# Mutations in a nanobody designed against an arylsulfate sulfotransferase-like protein

The target is an arylsulfate sulfotransferase-like protein from Hyphomicrobiales, possibly a single domain of it.

Target sequence: MKSPVVKRSIVVAGHKTSVSLEEAFWNGMKEISGLRNMTLSELVGEIDGNRQQGNLSSAIRLFVLDYFKSRAMAAIQAEKVPAQ

Starting nanobody, numbered sequentially: QVQLVESGGGSVQAGGSLRLSCAASGNIGDLDIVGWFRQAPGKEREGVAALIIQFDSTYYADSVKGRFTVSLDNAKNTVYLQMNSLKPEDTALYYCAAENVGQSKSPGATARFQYWGQGTQVTVSA

In silico complex, binder last:
């Protein structure tokens, strides 16, 4: 992955937290939060509250990767495709 | 809006190869997942391969693993499906489809992929 790491400040559980992620992961978080009708801070808070990783950035990367992988695999393994 | 146009279909003998192209209008990098699907006469449409664009990750149906390969050419705004060791069972109308996850409002929607091509025919003779 050739994307540079992008640092952003977000509020998690009332505290300002600095998170550094590659642009692809920021884009993924933005898309997932939009789909789930939540703010980026709310989604990060959910990941932080449920994480088993010691590092928040790593937990976010795994969350985004798992989300997109599961979605791609469901499209193939379900073998159901809308005729649109 | 994104429009997808498949090309590269045709007739080939068993054991042969074809490369399908899926050219996108607009920036293909704004899409999240590109899937290749096929529908044989009298059968339901099935997914054969998927590409997660931002992570360059590919996934394949068991029936095509080791024979088909998906790749992306960002400069040409095109996704390819390389099909090797073709079998008569691969005969079908092949579609590319694409999804922007942030624009999908329902996981249970019948049209999970928002953009579809018109399809390109692949015929493999014995």
């Amino acid at each position: 992955m050739k994307s540079p790491v992008v640092k952003r400040s977000i509020v998690v559980a009332g505290h300002k937290t600095s998170v550094s992620l590659e642009e692809a992961f920021w884009n993924g978080m933005k898309e997932i939060s939009g789909l789930r009708n939540m703010t980026l801070s709310e989604l990060v808070g959910e990941i932080d509250g449920n994480r088993q990783q010691g590092n928040l950035s790593s937990a976010i990367r795994l969350f985004v990767l798992d989300y997109f992988k599961s979605r791609a695999m469901a499209a193939i393994q379900a073998e159901k495709v809308p005729a649109q | 809006q994104v429009q997808l146009v498949e090309s590269g279909g045709g007739s080939v003998q068993a054991g042969g190869s074809l490369r399908l192209s899926c050219a996108a209008s607009g920036n293909i990098g704004d899409l999240d997942i590109v899937g290749w699907f096929r529908q044989a006469p009298g059968k339901e449409r099935e997914g054969v391969a998927a590409l997660i664009i931002q992570f360059d990750s590919t996934y394949y149906a068991d029936s095509v693993k080791g024979r088909f390969t998906v790749s992306l050419d960002n400069a040409k705004n095109t996704v390819y499906l390389q099909m090797n060791s073709l079998k008569p069972e691969d005969t079908a109308l092949y579609y590319c489809a694409a999804e922007n996850v942030g624009q999908s409002k329902s996981p249970g929607a019948t049209a999970r992929f928002q953009y579809w091509g018109q399809g390109t025919q692949v015929t493999v003779s014995a």

All structures and binding outcomes are computed predictions, not measurements.

Mutant 1. Binder Ala111 to Tyr replaces a CDR3 residue that has no consistent contact with the target. The predicted effect on binding, judged against the reference (the best design so far, here the starting one), is a large reduction. The mutant cannot be placed reliably on the target. A phenol ring may be too bulky for this part of the loop.

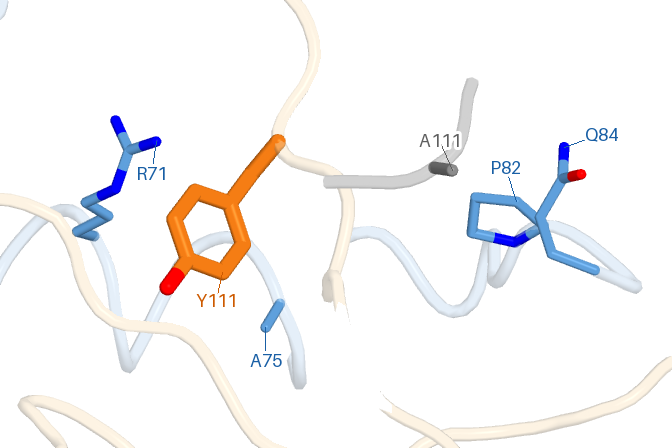
Ala111 to Tyr, overlaid on the reference pose, with the old side chain gray, the new one orange, and target Arg71, Ala75, Pro82 and Gln84 blue. In every panel, a dashed line is a polar contact in that particular model; a bond that most other predictions lack is treated as absent in the text.

Mutant 2. Binder Asp32 to Phe in CDR1 is combined with Phe55 to Leu in CDR2. Asp32 lies against target Phe68, near the like-charged Glu31, while Phe55 rests on target Ala24, Phe25, Val64, Leu65 and Phe68. The pair is predicted to give a much poorer binder than the reference. No dependable binding mode emerges. Leucine may cover that hydrophobic patch less fully than an aromatic ring, but either mutation could be responsible.

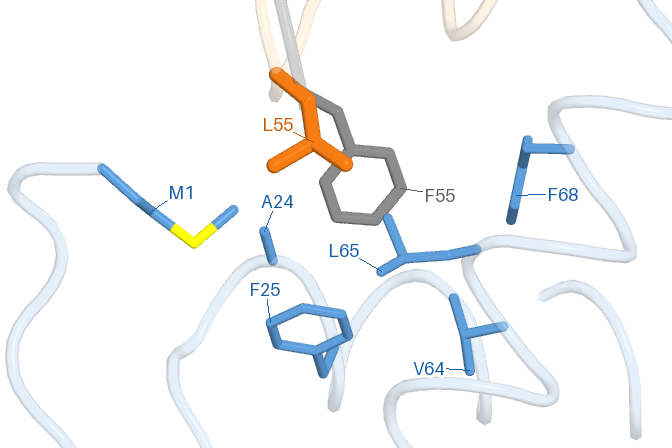
Phe55 to Leu, overlaid on the reference pose, with target Met1, Ala24, Phe25, Val64, Leu65 and Phe68.

Mutant 3. Binder Ile33 to Leu alters a CDR1 side chain that sits against target Arg71 and Ala72. Predicted binding strength is far lower than for the reference, and the mutant's position on the target is uncertain. The two residues are hydrophobic isomers, so the loss suggests that shape matters here, with isoleucine's branch next to the backbone fitting the helix better.

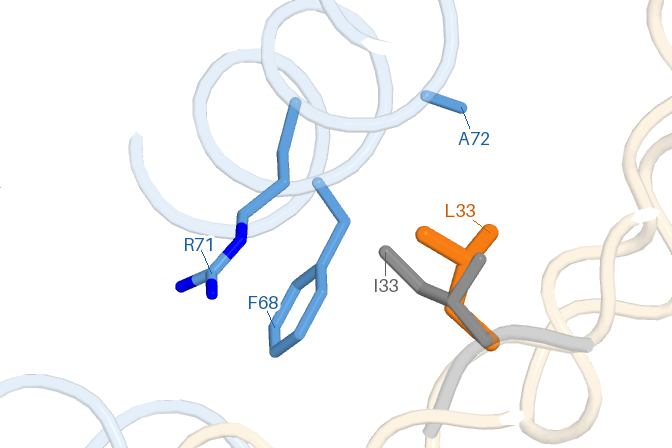
Ile33 to Leu, with target Phe68, Arg71 and Ala72.

Mutant 4. Binder Asp32 to Ser removes the negative charge near target Glu31 and shortens the side chain touching Phe68. The modelled association with the target deteriorates, and no reliable arrangement is found. Any relief of charge repulsion appears to be outweighed by something aspartate supplies, perhaps its fit against Phe68 or support for the shape of CDR1.

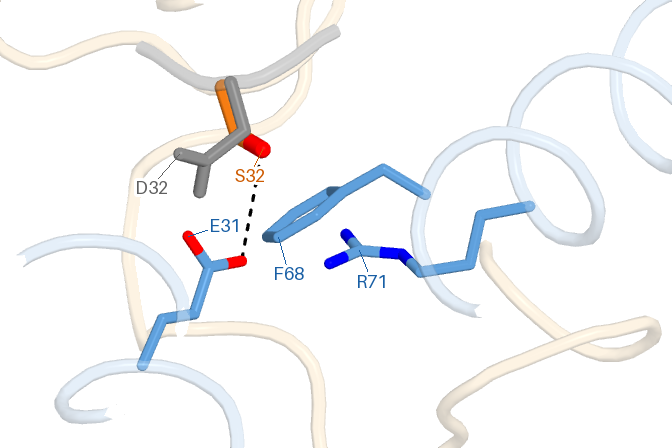
Asp32 to Ser, with target Glu31, Phe68 and Arg71.

Mutant 5. Binder Gly102 to Leu and Thr110 to Asn both fall in CDR3. Gly102 only grazes target Glu31, and Thr110 has no persistent contact. Computed binding comes out weaker than for the reference. Leu102 lies against target Glu31 and Gly34, while Asn110 remains unengaged. A nonpolar side chain may be a poor neighbor for the glutamate, although the effects of the two mutations cannot be separated.

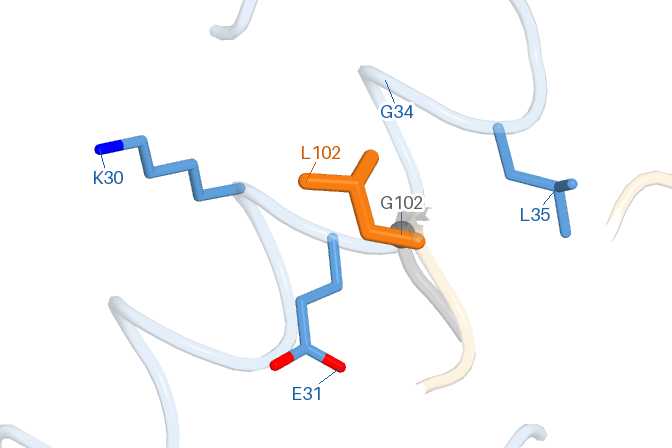
Gly102 to Leu, with target Lys30, Glu31, Gly34 and Leu35.

Mutant 6. Binder Lys105 to Met removes a positive charge from a CDR3 position with no lasting hold on the target. The predicted effect on binding, relative to the reference, is a reduction. The geometry of the complex becomes uncertain, and the contacts offer no explanation for the loss.

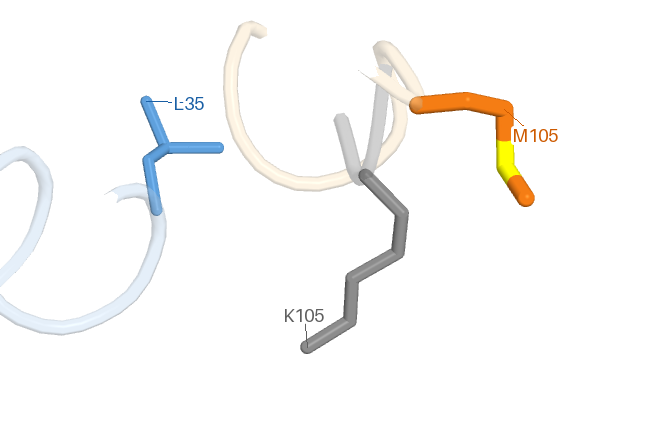
Lys105 to Met, with target Leu35.

Mutant 7. Binder Asp32 to Trp puts a large aromatic group in place of the carboxylate beside target Glu31 and Phe68. The prediction is a poorer binder than the reference. Trp32 contacts target Asn27, Glu31 and Phe68, and the backbone of binder Gly102 gains a hydrogen bond to Glu31. These additions do not account for the decline. As with serine, losing aspartate may cost more than removing the repulsion gains.

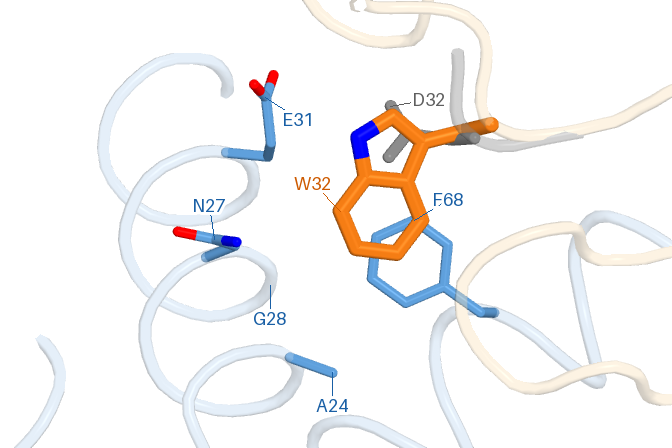
Asp32 to Trp, with target Ala24, Asn27, Gly28, Glu31 and Phe68.

Mutant 8. Binder Gly102 to Tyr adds a ring where CDR3 lightly brushes target Glu31. Modelled binding strength is much lower than for the reference, with no well-defined placement on the target. A broad, rigid side chain may be hard to accommodate beside this helix.

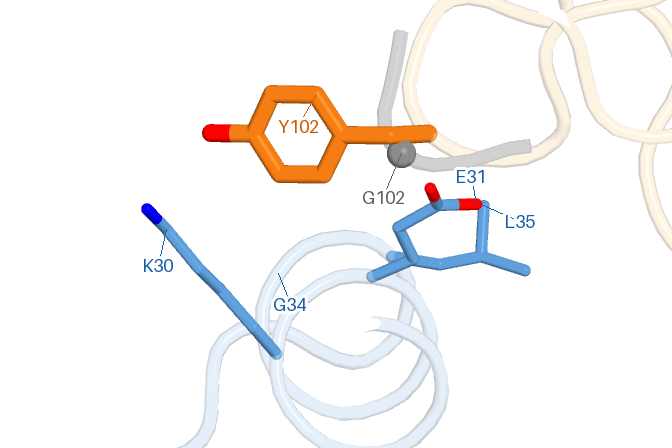
Gly102 to Tyr, with target Lys30, Glu31, Gly34 and Leu35.

Mutant 9. Binder Pro107 to Asp replaces a CDR3 proline that makes no regular contact with the target. The predicted association improves, and this mutant becomes the reference. Asp107 forms a salt bridge with target Arg36, hydrogen-bonds to Tyr67, and lies against Leu35 and Arg36. Binder Ala111 gains a backbone-to-backbone hydrogen bond with target Arg71, while binder Val101 loses contact with that arginine. The gain probably comes from a carboxylate meeting both a positive charge and a hydroxyl donor, and removing the proline may also let the loop settle.

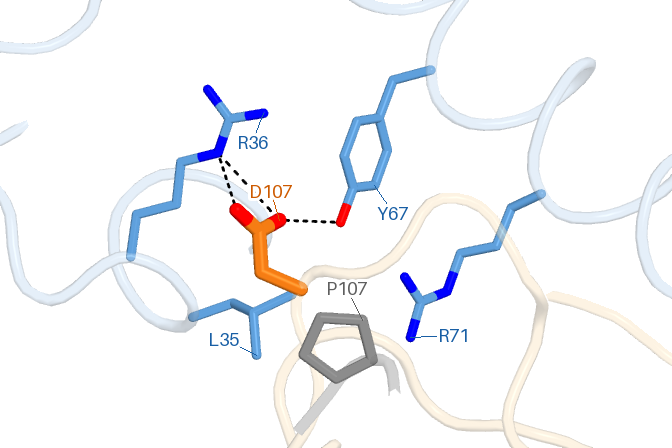
Pro107 to Asp, with target Leu35, Arg36, Tyr67 and Arg71.

Mutant 10. Binder Gly29 to Arg adds a long, charged side chain at a CDR1 position that does not engage the target. Predicted binding comes out about equal to that of the reference, which is retained. Arg29 finds no steady partner either, so its charge presumably has little to act on.

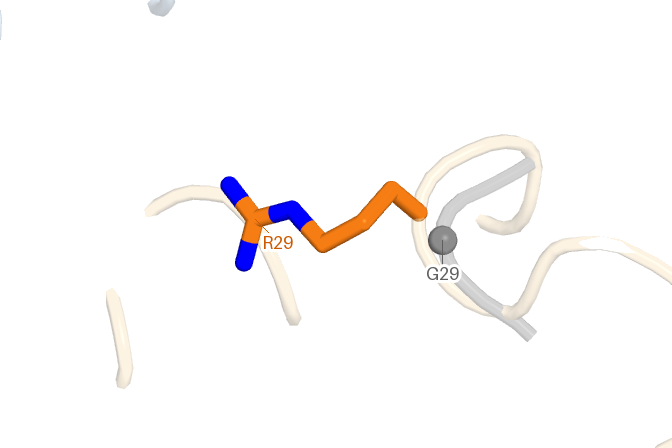
Gly29 to Arg, with no target residue near enough to be drawn.

Mutant 11. Binder Ile52 to Trp in CDR2 is paired with Val101 to Trp in CDR3. Both original residues touch target Phe68, and Ile52 also meets Ala72. The computed effect on binding, judged against the reference, is a large reduction. The nanobody has no reliable orientation on the target. Two indole rings may overcrowd the space around Phe68, though neither is tested alone.

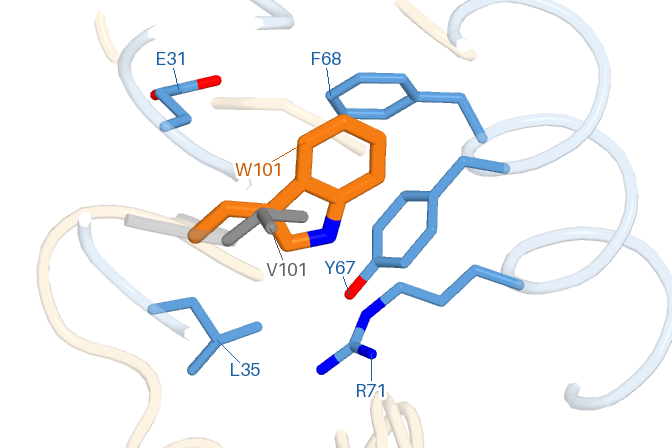
Val101 to Trp, overlaid on the reference pose, with target Glu31, Leu35, Tyr67, Phe68 and Arg71.

Mutant 12. Binder Ser106 to Asn and Thr110 to Arg both alter CDR3. In the current reference, Ser106 hydrogen-bonds through its backbone to target Arg71, and Thr110 touches Ala74. The pair is predicted to give a better binder, and both mutations are carried forward. Asn106 and Arg110 keep those same interactions, while binder Ala50 gains contact with target Ala72 and binder Val101 regains Arg71. The benefit may come from better seating along the helix, but it cannot be assigned to either mutation.

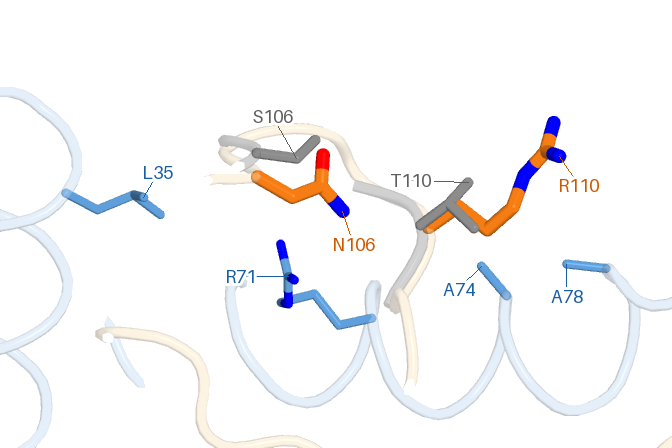
Ser106 to Asn and Thr110 to Arg, with target Leu35, Arg71, Ala74 and Ala78.

Mutant 13. Binder Asp32 to Tyr is combined with Gly108 to Asn. Asp32 still lies by target Glu31 and Phe68, and the backbone of Gly108, in CDR3, hydrogen-bonds to Arg71. Predicted binding strength is far lower than for the reference, and the binding mode is unresolved. The result fits the earlier losses on replacing Asp32, but a side chain at position 108 could also disturb a backbone conformation that glycine allows.

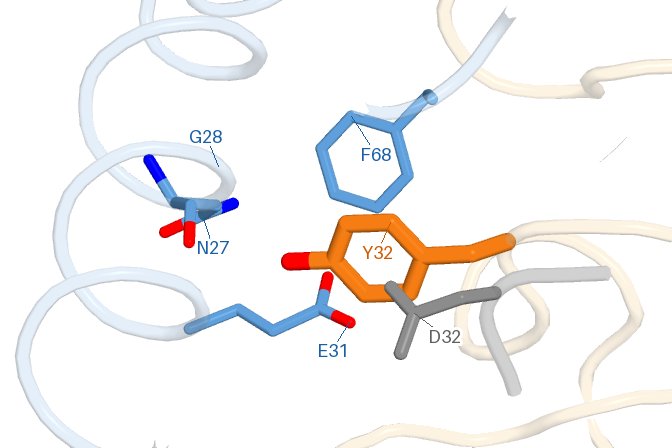
Asp32 to Tyr, with target Asn27, Gly28, Glu31 and Phe68.

Mutant 14. Binder Ala50 to Glu and Phe55 to Tyr add polar groups to CDR2. Ala50 touches target Ala72, and Phe55 covers the patch from Ala24 and Phe25 to Val64, Leu65 and Phe68. The modelled association deteriorates sharply, leaving no trustworthy structure of the complex. Burying a carboxylate or a hydroxyl against nonpolar surface is generally costly, and either could explain the loss.

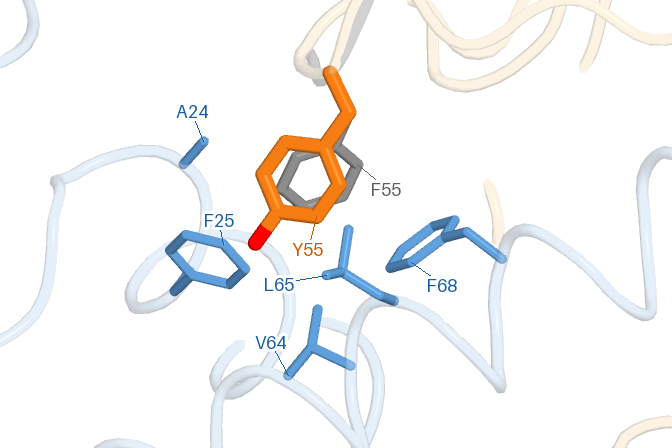
Phe55 to Tyr, overlaid on the reference pose, with target Ala24, Phe25, Val64, Leu65 and Phe68.

Mutant 15. Binder Gln54 to Lys and Gly102 to Arg add positive charges to CDR2 and CDR3. Gln54 touches target Ala24, and Gly102 is at the edge of contact with Glu31. Computed binding comes out stronger than for the reference, and both mutations are kept. Lys54 lies along target Ala24, Gly28 and Phe68 and forms a salt bridge with Glu31, while Arg102 rests on Gly34. The salt bridge is a plausible source of the gain, though it is not tested separately. Flexible, basic arginine may also suit the surroundings of Glu31 better than leucine or tyrosine does at position 102.

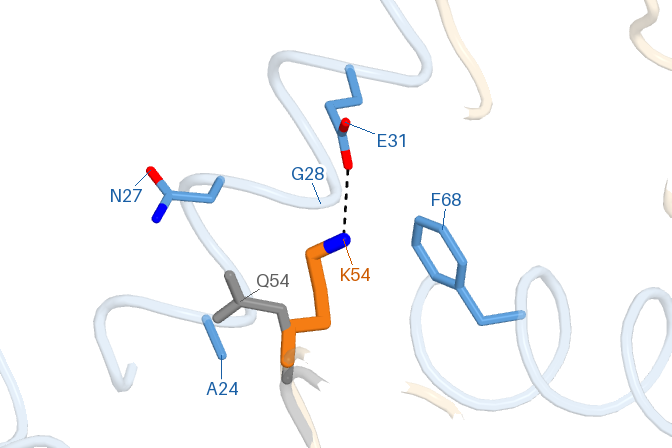
Gln54 to Lys, with target Ala24, Asn27, Gly28, Glu31 and Phe68.

Mutant 16. Binder Arg110 to Trp replaces a side chain that now lies across target Ala74 and Ala75. The predicted effect on binding is a reduction, so the reference stands. Trp110 keeps Ala74 but not Ala75. Binder Ala50 shifts from target Ala72 to Ile76, and binder Phe55 picks up Met1. The rigid ring may follow the helix less well than a long, flexible arginine, slightly displacing the nanobody.

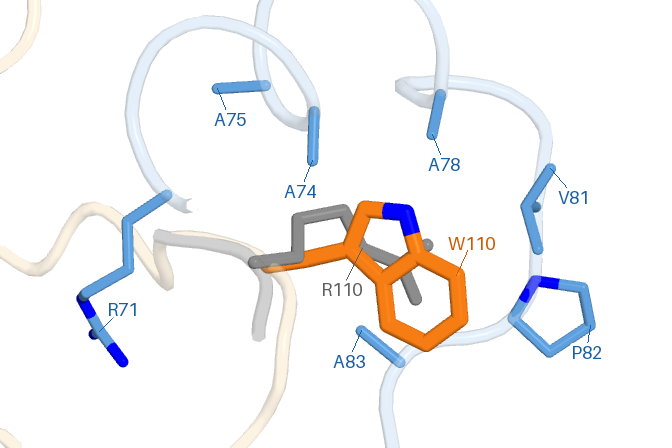
Arg110 to Trp, with target Arg71, Ala74, Ala75, Ala78, Val81, Pro82 and Ala83.

The best design overall is mutant 15, carrying Gln54 to Lys, Gly102 to Arg, Ser106 to Asn, Pro107 to Asp and Thr110 to Arg. It is predicted to bind far better than the starting nanobody, with moderate confidence in the modelled interface.

Final sequence: QVQLVESGGGSVQAGGSLRLSCAASGNIGDLDIVGWFRQAPGKEREGVAALIIKFDSTYYADSVKGRFTVSLDNAKNTVYLQMNSLKPEDTALYYCAAENVRQSKNDGARARFQYWGQGTQVTVSA

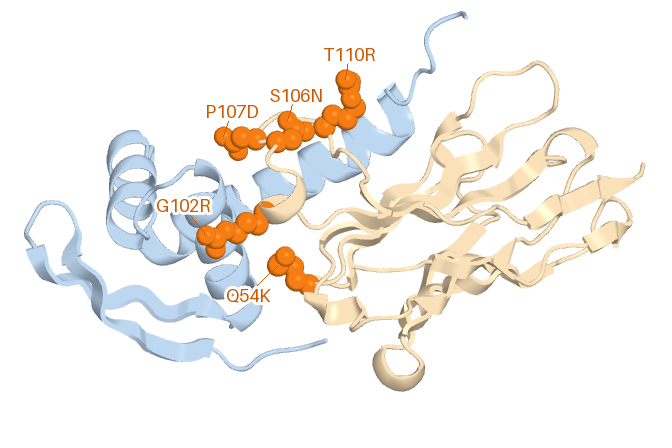
The whole final complex, with the target pale blue, the binder pale orange, and side chains that differ from the start as orange spheres.

Against this target, the predictions favor a closely fitted hydrophobic core with complementary charges around it. Binder Phe55 covers the patch around target Phe25, Val64, Leu65 and Phe68, while the compact aliphatic residues Ile33, Ala50, Ile52 and Val101 fit the helix bearing Phe68, Arg71 and Ala72. Target Arg71 is held by a salt bridge from binder Glu99 and by backbone hydrogen bonds from Asn106, Gly108 and Ala111. The favored additions are an acid at binder position 107 for target Arg36 and Tyr67 and, on the evidence of paired mutations, lysine at 54 for target Glu31 and flexible arginines at 102 and 110.

The predictions disfavor aromatic rings at binder positions 102, 110 and 111, leucine at 33, and methionine in place of Lys105. Paired mutations also caution against enlarging the core residues or making them polar, and against replacing Phe55. Binder Asp32 is best retained despite its proximity to target Glu31, since every mutant that replaces it is predicted to bind more weakly.